# Designing a minibinder against ribonuclease VapC

The target is ribonuclease VapC from Pseudomonadota.

Target sequence: MRVVDSSAWIEWLTQGPAADRLQGEMPARTECIVPTIVQLELAKWLERERDEEAVDSFFAYTATCIIAPLDTALARRAAEISAKHKLALADAIIYATAELHNADVLTLDAHFKDLDRVVYFSREQ

Starting binder: QISFSKSELRRLFFIFLALALSIDEAKAAEEESGESSDDDEDDELDELLEFIEKLLMRAFRLLILQ

Folding the sequences together gives this model.
């Protein structure tokens, strides 16, 4: 079970410097946990950098994954994680989502780098 | 090397997505029935899904890149 952070989605989808290394780490749909905050971030990025069809395709693909909405229990846990690890709210929600599902976080965001349950990739390696 | 238009990639993406969902449903039905006593049938569905998912992820990525 794995949560794919927005930075990893974007890197893999755009064939960035780390995309080949990410290819082996991308989870199957039934093992891919998708926080709705990641869907929000990708929708904004794809609308700006691509088009509405790209947004539709991302939502169609992730709808076949495990969708994790921000509910009351997750919001409370994310607030604790944000304070404990000094994470921005979106990152704290993503981390809390992974914790709840006993999953890891695949990311290129250095704010996660030294946390437990994180698989971190630098663009330079 | 085969090159696909954006319209062709979009059609392939949704075809592969529909196939993947159909295989998901077939696997769920097999588990629910409790009649899967032979691992060969499970292995065939797993191999098919793995193949379809690779094609789906490739089509998805190519569609976004264009």
């Amino acid at each position: 079970m794995r949560v794919v952070d927005s930075s990893a989605w974007i890197e893999w989808l755009t064939q960035g410097p780390a995309a080949d290394r990410l290819q082996g780490e991308m989870p199957a749909r039934t093992e891919c946990i998708v926080p709705t905050i990641v869907q929000l971030e990708l929708a904004k990025w794809l609308e700006r950098e691509r088009d509405e069809e790209a947004v539709d395709s991302f939502f169609a693909y992730t709808a076949t994954c495990i969708i994790a909405p921000l509910d009351t229990a997750l919001a409370r846990r994310a607030a604790e994680i944000s304070a404990k690890h000094k994470l921005a709210l979106a990152d704290a929600i993503i981390y809390a989502t992974a914790e709840l599902h006993n999953a890891d976080v695949l990311t290129l965001d250095a704010h996660f780098k030294d946390l437990d349950r994180v698989v971190y990739f630098s663009r330079e390696q | 090397q085969i090159s696909f238009s954006k319209s062709e990639l979009r059609r392939l993406f949704f075809i592969f997505l529909a196939l993947a969902l159909s295989i998901d449903e077939a696997k769920a039905a097999e588990e629910e029935s409790g009649e899967s006593s032979d691992d060969d049938e499970d292995d065939e569905l797993d191999e098919l899904l793995e193949f379809i998912e690779k094609l789906l992820m490739r089509a998805f990525r190519l569609l976004i890149l264009q």

Nothing here is measured experimentally: all structures and effects on binding are computational predictions.

## Both helices at the interface

Q: In round 1, binder Leu17 rests on target Ala60 and Thr64, Asp24 pairs with target Arg29, and Ala20 and Leu49 graze that arginine. What does L17F/A20G/D24W/L49W do to predicted binding?

A: It weakens it greatly, leaving no reliable pose. Added bulk, a lost salt bridge and a helix-loosening glycine could each contribute. The starting binder remains the current lead.

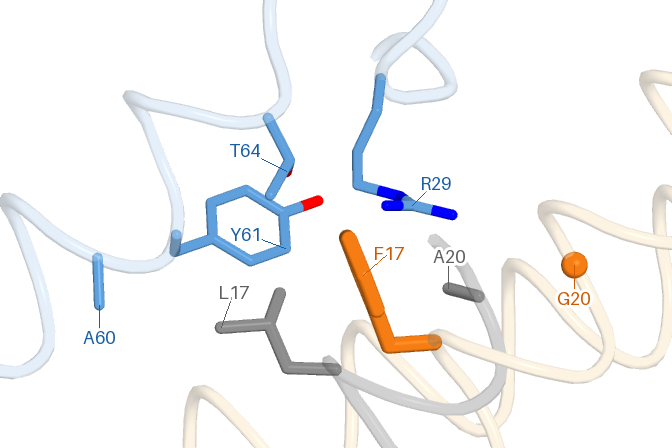
L17F and A20G near target Arg29, Ala60 and Thr64, with old side chains gray, new ones orange and target residues blue. In every panel, a dashed line is a polar contact in that particular model; the text follows the consensus of the predictions, so the two can differ.

Q: Binder Arg61 lies against target Trp12, Leu13 and Gln15, hydrogen-bonding to Gln23 and the Trp12 backbone. Binder Leu65 touches target Thr14 and Gln15. In which direction does R61K/L65Q push predicted binding?

A: Upward, and both changes are kept. Lys61 touches target Trp12 and hydrogen-bonds to Gln15, while Gln65 bonds to the target's Leu13 backbone. Polar partners may suit this edge, though neither change is tested alone.

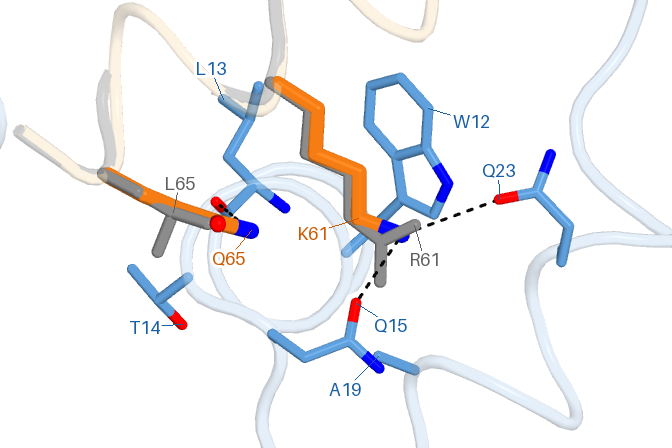
R61K and L65Q beside target Trp12, Leu13, Thr14 and Gln15.

## Around binder position 60

Q: Binder Phe60 sits among target Trp12, Leu13, Ser57, Phe58 and Tyr61. Is F60L predicted to be deleterious?

A: No, it is advantageous and joins the current lead. Leu60 retains target Leu13, Ser57 and Tyr61, and binder Ile64 now reaches target Leu46. The smaller hydrophobic side chain may let the helix settle more snugly.

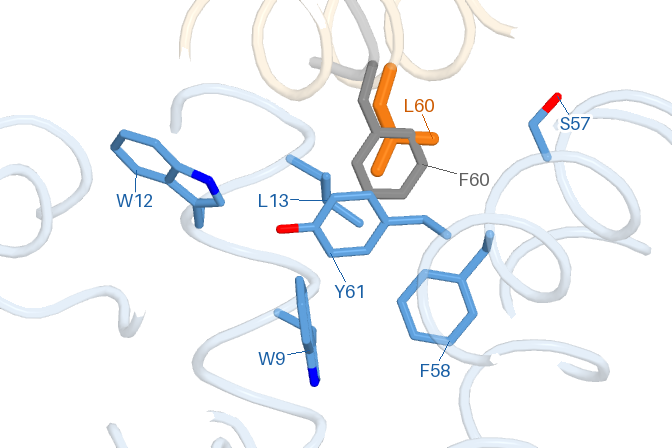
F60L among target Trp12, Leu13, Ser57, Phe58 and Tyr61.

Q: Binder Lys6 pairs with target Asp51, and Phe13 covers target Ser57, Ala60 and Tyr61. Binder Ala20 and Leu60 sit as before. What does K6E/F13Y/A20M/L60V do to modelled binding?

A: It weakens it sharply, and no dependable complex emerges. Glu6 would face a like charge and valine may underfill the Leu60 site, but the causes cannot be separated.

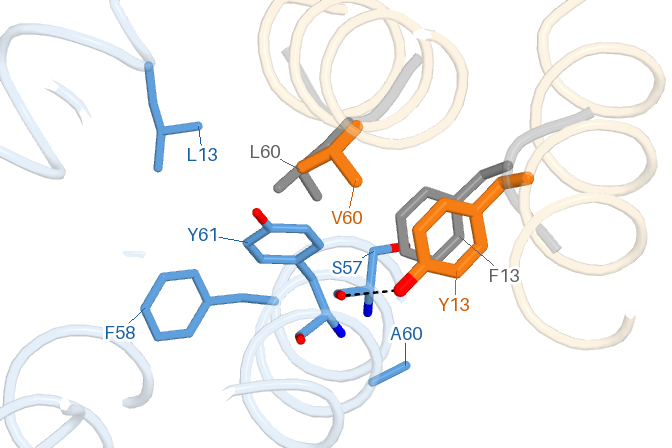
F13Y and L60V near target Leu13, Ser57, Ala60 and Tyr61.

Q: Binder Leu49 brushes target Arg29, while Leu60 meets target Leu13, Ser57 and Tyr61. Which way does L49Y/L60N push predicted binding?

A: Far downward, with the binder's placement uncertain. Polar asparagine probably suits this greasy site poorly, although Tyr49 may also interfere.

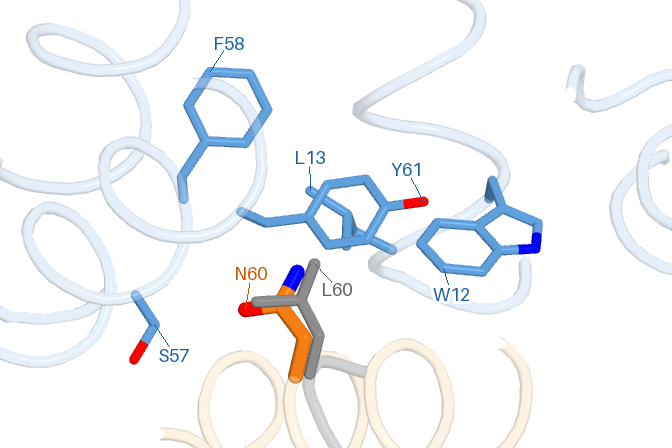
L60N facing target Leu13, Ser57 and Tyr61.

## Helix 2 and its surroundings

Q: Binder Leu17 and Asp24 retain their starting contacts, and Leu63 skims target Ser57. Binder Lys61 touches target Trp12 and Leu13, bonding to Gln15 and the Trp12 backbone. Is L17F/D24E/K61Q/L63Q expected to be deleterious?

A: Yes, severely. Phe17 and Glu24 preserve their partners, and Gln63 bonds to target Ser57, but Gln61 loses target Gln15. Binder Leu21 and Ile64 leave target Thr64 and Ala54, respectively, so poorer packing may outweigh the new contacts.

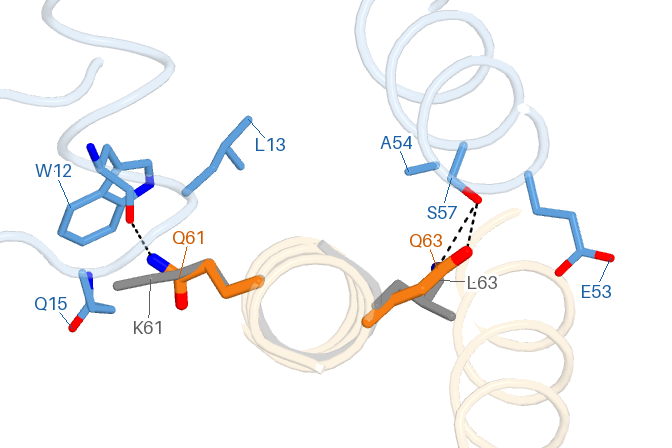
K61Q and L63Q near target Trp12, Leu13, Gln15 and Ser57.

Q: Binder Ala20 grazes target Arg29, and Gln65 bonds to the target's Leu13 backbone. What does A20Y/Q65Y do to computed binding?

A: It weakens it greatly, and no trustworthy pose remains. Either ring could crowd the interface, and Gln65's hydrogen bond is put at risk.

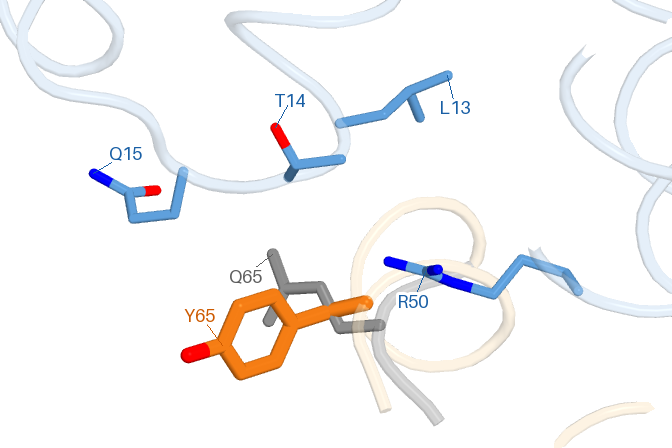
Q65Y beside target Leu13, Thr14 and Gln15.

Q: Binder Asp43 has no lasting contact with the target. In which direction does D43A push predicted binding?

A: Nowhere; it stays about level. Ala43 makes no steady contact either, which probably explains the indifference. The current lead keeps Asp43.

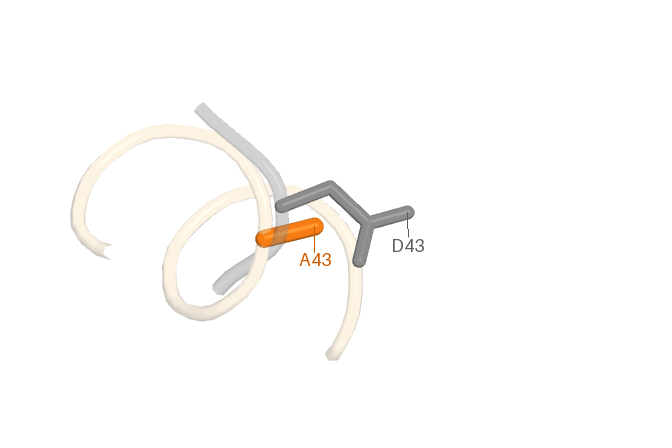
D43A, with no target residue close enough to draw.

Q: Binder Leu56 leans on target Tyr61, and Lys61 bonds to target Gln15 and the Trp12 backbone. Is L56M/K61E predicted to be deleterious?

A: Yes, strongly. Met56 still meets target Tyr61. Glu61 hydrogen-bonds to target Trp12 but loses both of lysine's bonds, plausibly in part because a carboxylate cannot donate to a backbone carbonyl.

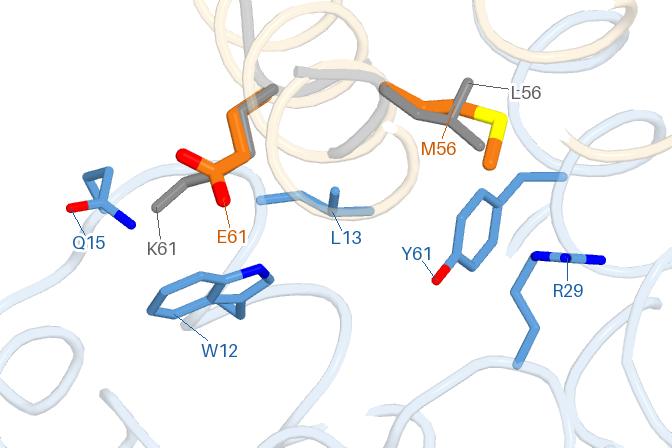
K61E and L56M near target Trp12, Gln15 and Tyr61.

## The face of helix 1

Q: Binder Phe13 covers target Ser57, Ala60 and Tyr61, and Phe14 also touches Ala60. What does F13E/F14D do to predicted binding?

A: It weakens it greatly. Glu13 keeps only target Ser57, now with a hydrogen bond, and Asp14 loses steady contact. Despite new contacts elsewhere, charged groups seem poor replacements for rings on this largely nonpolar patch.

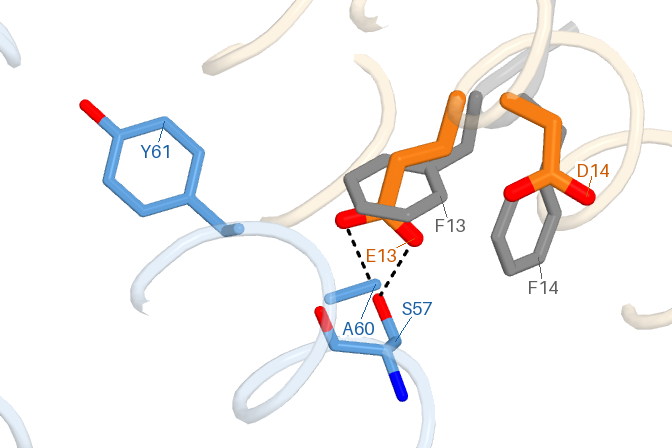
F13E and F14D opposite target Ser57, Ala60 and Tyr61.

Q: Binder Arg10 barely reaches target Glu53, Phe14 touches target Ala60, and Glu47 has no steady partner. The binder's own Glu53 pairs with target Arg29. Which way does R10K/F14Y/E47A/E53D push modelled binding?

A: Upward, and all four changes enter the current lead. Lys10 forms a salt bridge with target Glu53, a plausible but unisolated source of the gain. Tyr14 keeps target Ala60, Asp53 keeps target Arg29, and Ala47 stays clear.

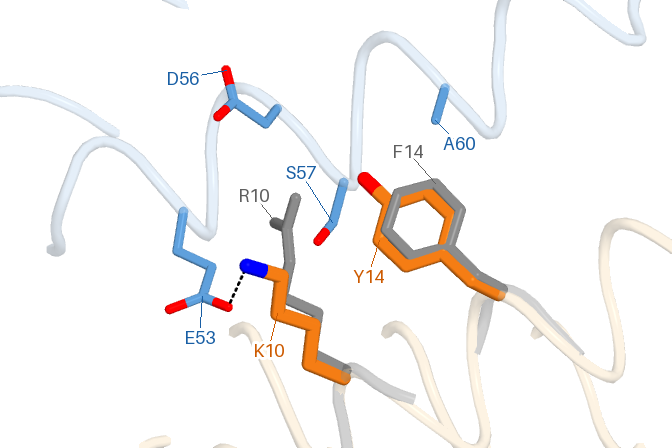
F14Y and R10K near target Glu53, Asp56, Ser57 and Ala60.

Q: Binder Leu17 now rests on target Ala60, and Leu56 on target Tyr61. Is L17E/L56A expected to be deleterious?

A: Yes, severely; the binder has no convincing placement. Adding charge at one hydrophobic contact while trimming another probably undermines the packing.

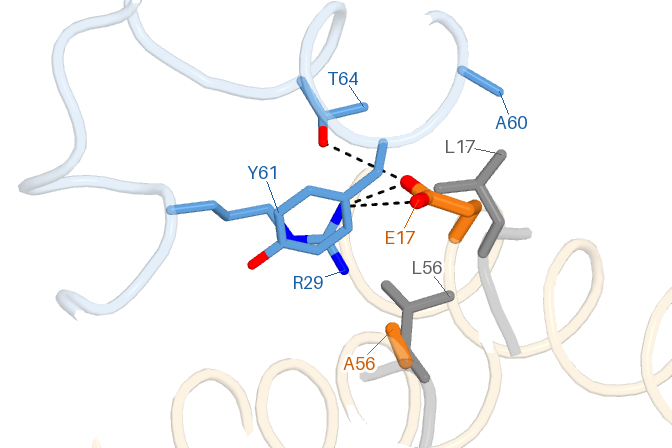
L17E and L56A near target Ala60, Tyr61 and Thr64.

Q: Binder Phe13 still spans target Ser57, Ala60 and Tyr61. What does F13N do to predicted binding?

A: It weakens it greatly. Asn13 only brushes target Ser57, and binder Lys61 loses its bond to the target's Trp12 backbone. This single change suggests that the ring helps seat both helices.

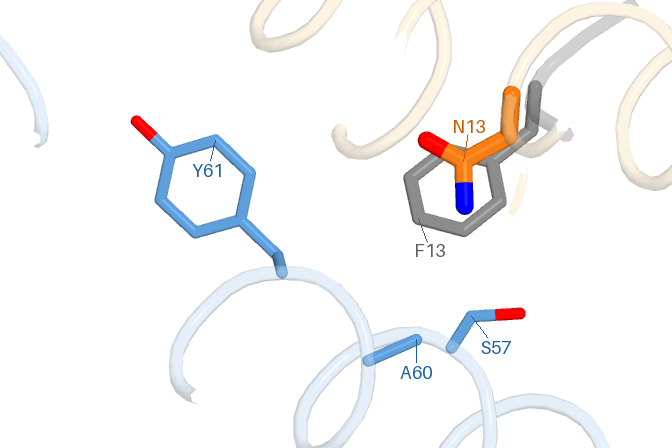
F13N opposite target Ser57, Ala60 and Tyr61.

Q: Alongside that same Phe13, binder Leu21 touches target Thr64, Met57 meets target Trp12 and Tyr61, and Gln65 engages target Thr14 and the Leu13 backbone. In which direction does F13V/L21Q/M57Y/Q65V push computed binding?

A: Steeply downward, with no credible pose. Losing the Phe13 ring again is a likely contributor, though three other contacts change too.

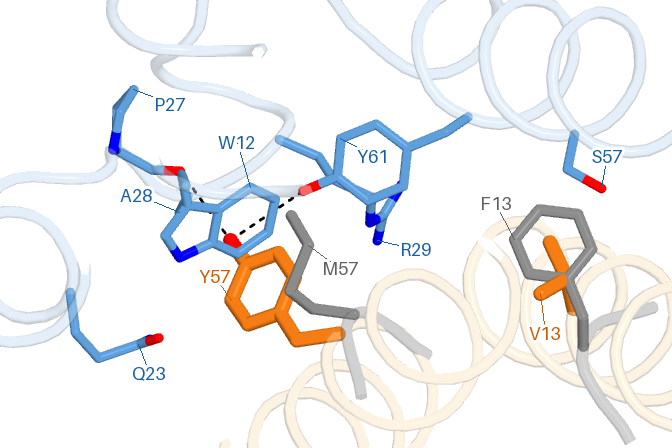
M57Y and F13V near target Trp12, Ser57 and Tyr61.

## The rim of the interface

Q: Binder Lys10 pairs with target Glu53, Leu21 touches target Thr64, Leu56 meets target Tyr61, and Gln65 holds the target's Leu13 backbone. Is K10N/L21V/L56I/Q65L predicted to be deleterious?

A: Yes. Val21 and Ile56 keep their partners, but Asn10 merely grazes target Ser57, and Leu65 touches only target Thr14. The missing salt bridge and hydrogen bond may explain the decline.

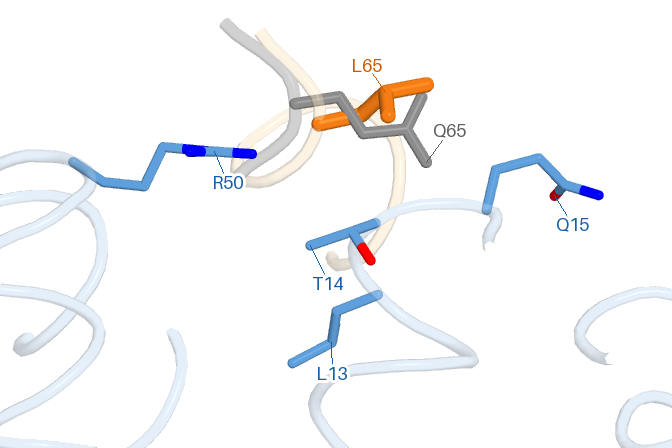
Q65L beside target Leu13, Thr14 and Gln15.

Q: Binder Tyr14 touches target Ala60, loop residue Ser37 has no steady partner, and Lys61 and Gln65 bond to the target's backbone at Trp12 and Leu13. What does Y14F/S37E/K61R/Q65L do to modelled binding?

A: It weakens it greatly. Phe14 keeps target Ala60, and Glu37 stays clear. Arg61 and Leu65 lie against the target without hydrogen-bonding, a loss that binder Lys6's new salt bridge to target Glu53 apparently cannot offset.

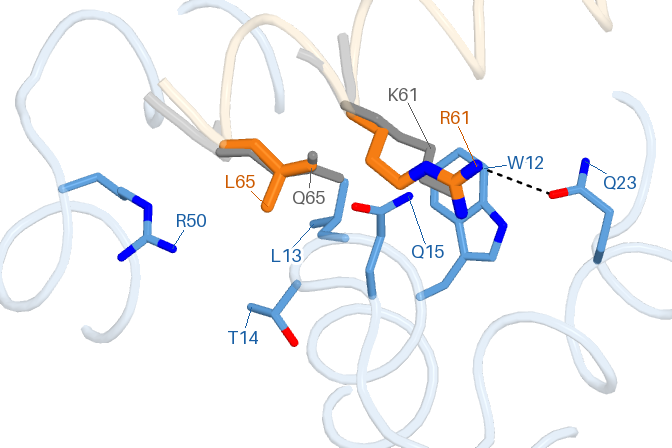
K61R and Q65L near target Trp12, Leu13, Thr14 and Gln15.

Q: Binder Lys6 pairs with target Asp51 and touches Glu53, while Ala18 has no steady contact. Binder Leu56 meets target Tyr61, and Lys61 bonds to target Trp12 and Gln15. Which way does K6R/A18G/L56V/K61Q push predicted binding?

A: Nowhere notable, so the current lead stands. Arg6 bridges both target acids, Gly18 stays clear, Val56 keeps target Tyr61, and Gln61 retains the Trp12 backbone bond. Small gains and losses may cancel; glutamine at 61 alone seems unlikely to explain round 6.

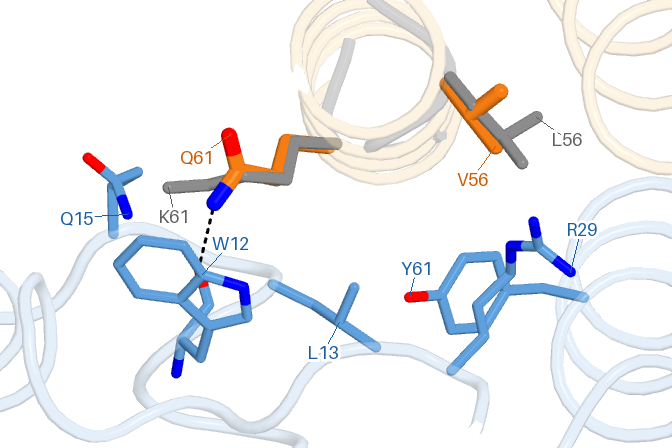
K61Q and L56V near target Trp12, Gln15 and Tyr61.

Q: Binder Leu21 rests on target Thr64, and Lys61 keeps its hydrogen bonds to target Trp12 and Gln15. Is L21F/K61E expected to be deleterious?

A: Yes, strongly. Phe21 loses steady contact, Glu61 engages only target Trp12, and binder Gln65 leaves target Thr14. As in round 9, glutamate's inability to donate a hydrogen bond may matter.

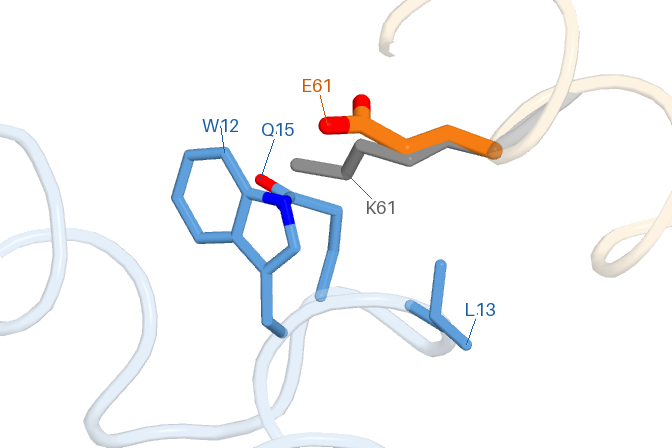
K61E beside target Trp12, Leu13 and Gln15.

## What the target wants

The best design comes from round 11 and carries R10K/F14Y/E47A/E53D/F60L/R61K/L65Q. It is predicted to bind far better than the starting binder, with a confidently modelled interface.

Final sequence: QISFSKSELKRLFYIFLALALSIDEAKAAEEESGESSDDDEDDELDALLEFIDKLLMRALKLLIQQ

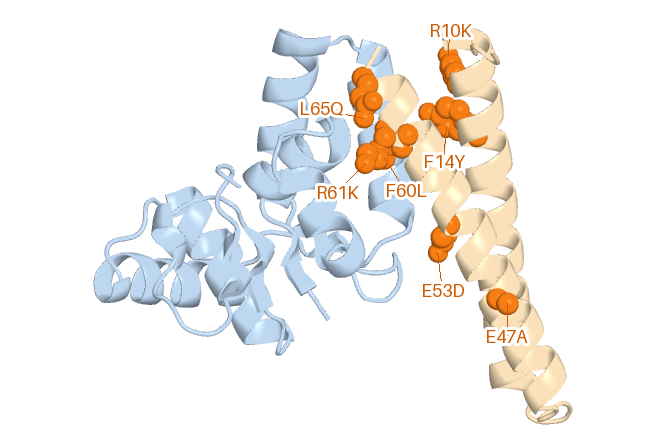
The final complex, with the target pale blue, the binder pale orange and side chains that differ from the start as orange spheres.

The predictions favor a hydrophobic center. The clearest evidence supports binder Phe13 over target Ser57, Ala60 and Tyr61, and leucine rather than phenylalanine at binder position 60. Binder Tyr14, Leu17, Leu21, Leu56, Met57 and Ile64 complete the packing.

At the rim, they favor hydrogen-bond donors, Lys61 and Gln65, against the target's Trp12 to Gln15 stretch. They also favor positive side chains at binder positions 6 and 10, facing target Asp51 and Glu53, and acids at 24 and 53, facing target Arg29.

They disfavor replacing binder Phe13 with a small polar residue. Less certainly, since these changes come only in combinations, they argue against polar residues at binder position 60, acids at 6, 13, 14, 17 or 61, bulk at 20 or 49, and giving up Gln65's backbone hydrogen bond.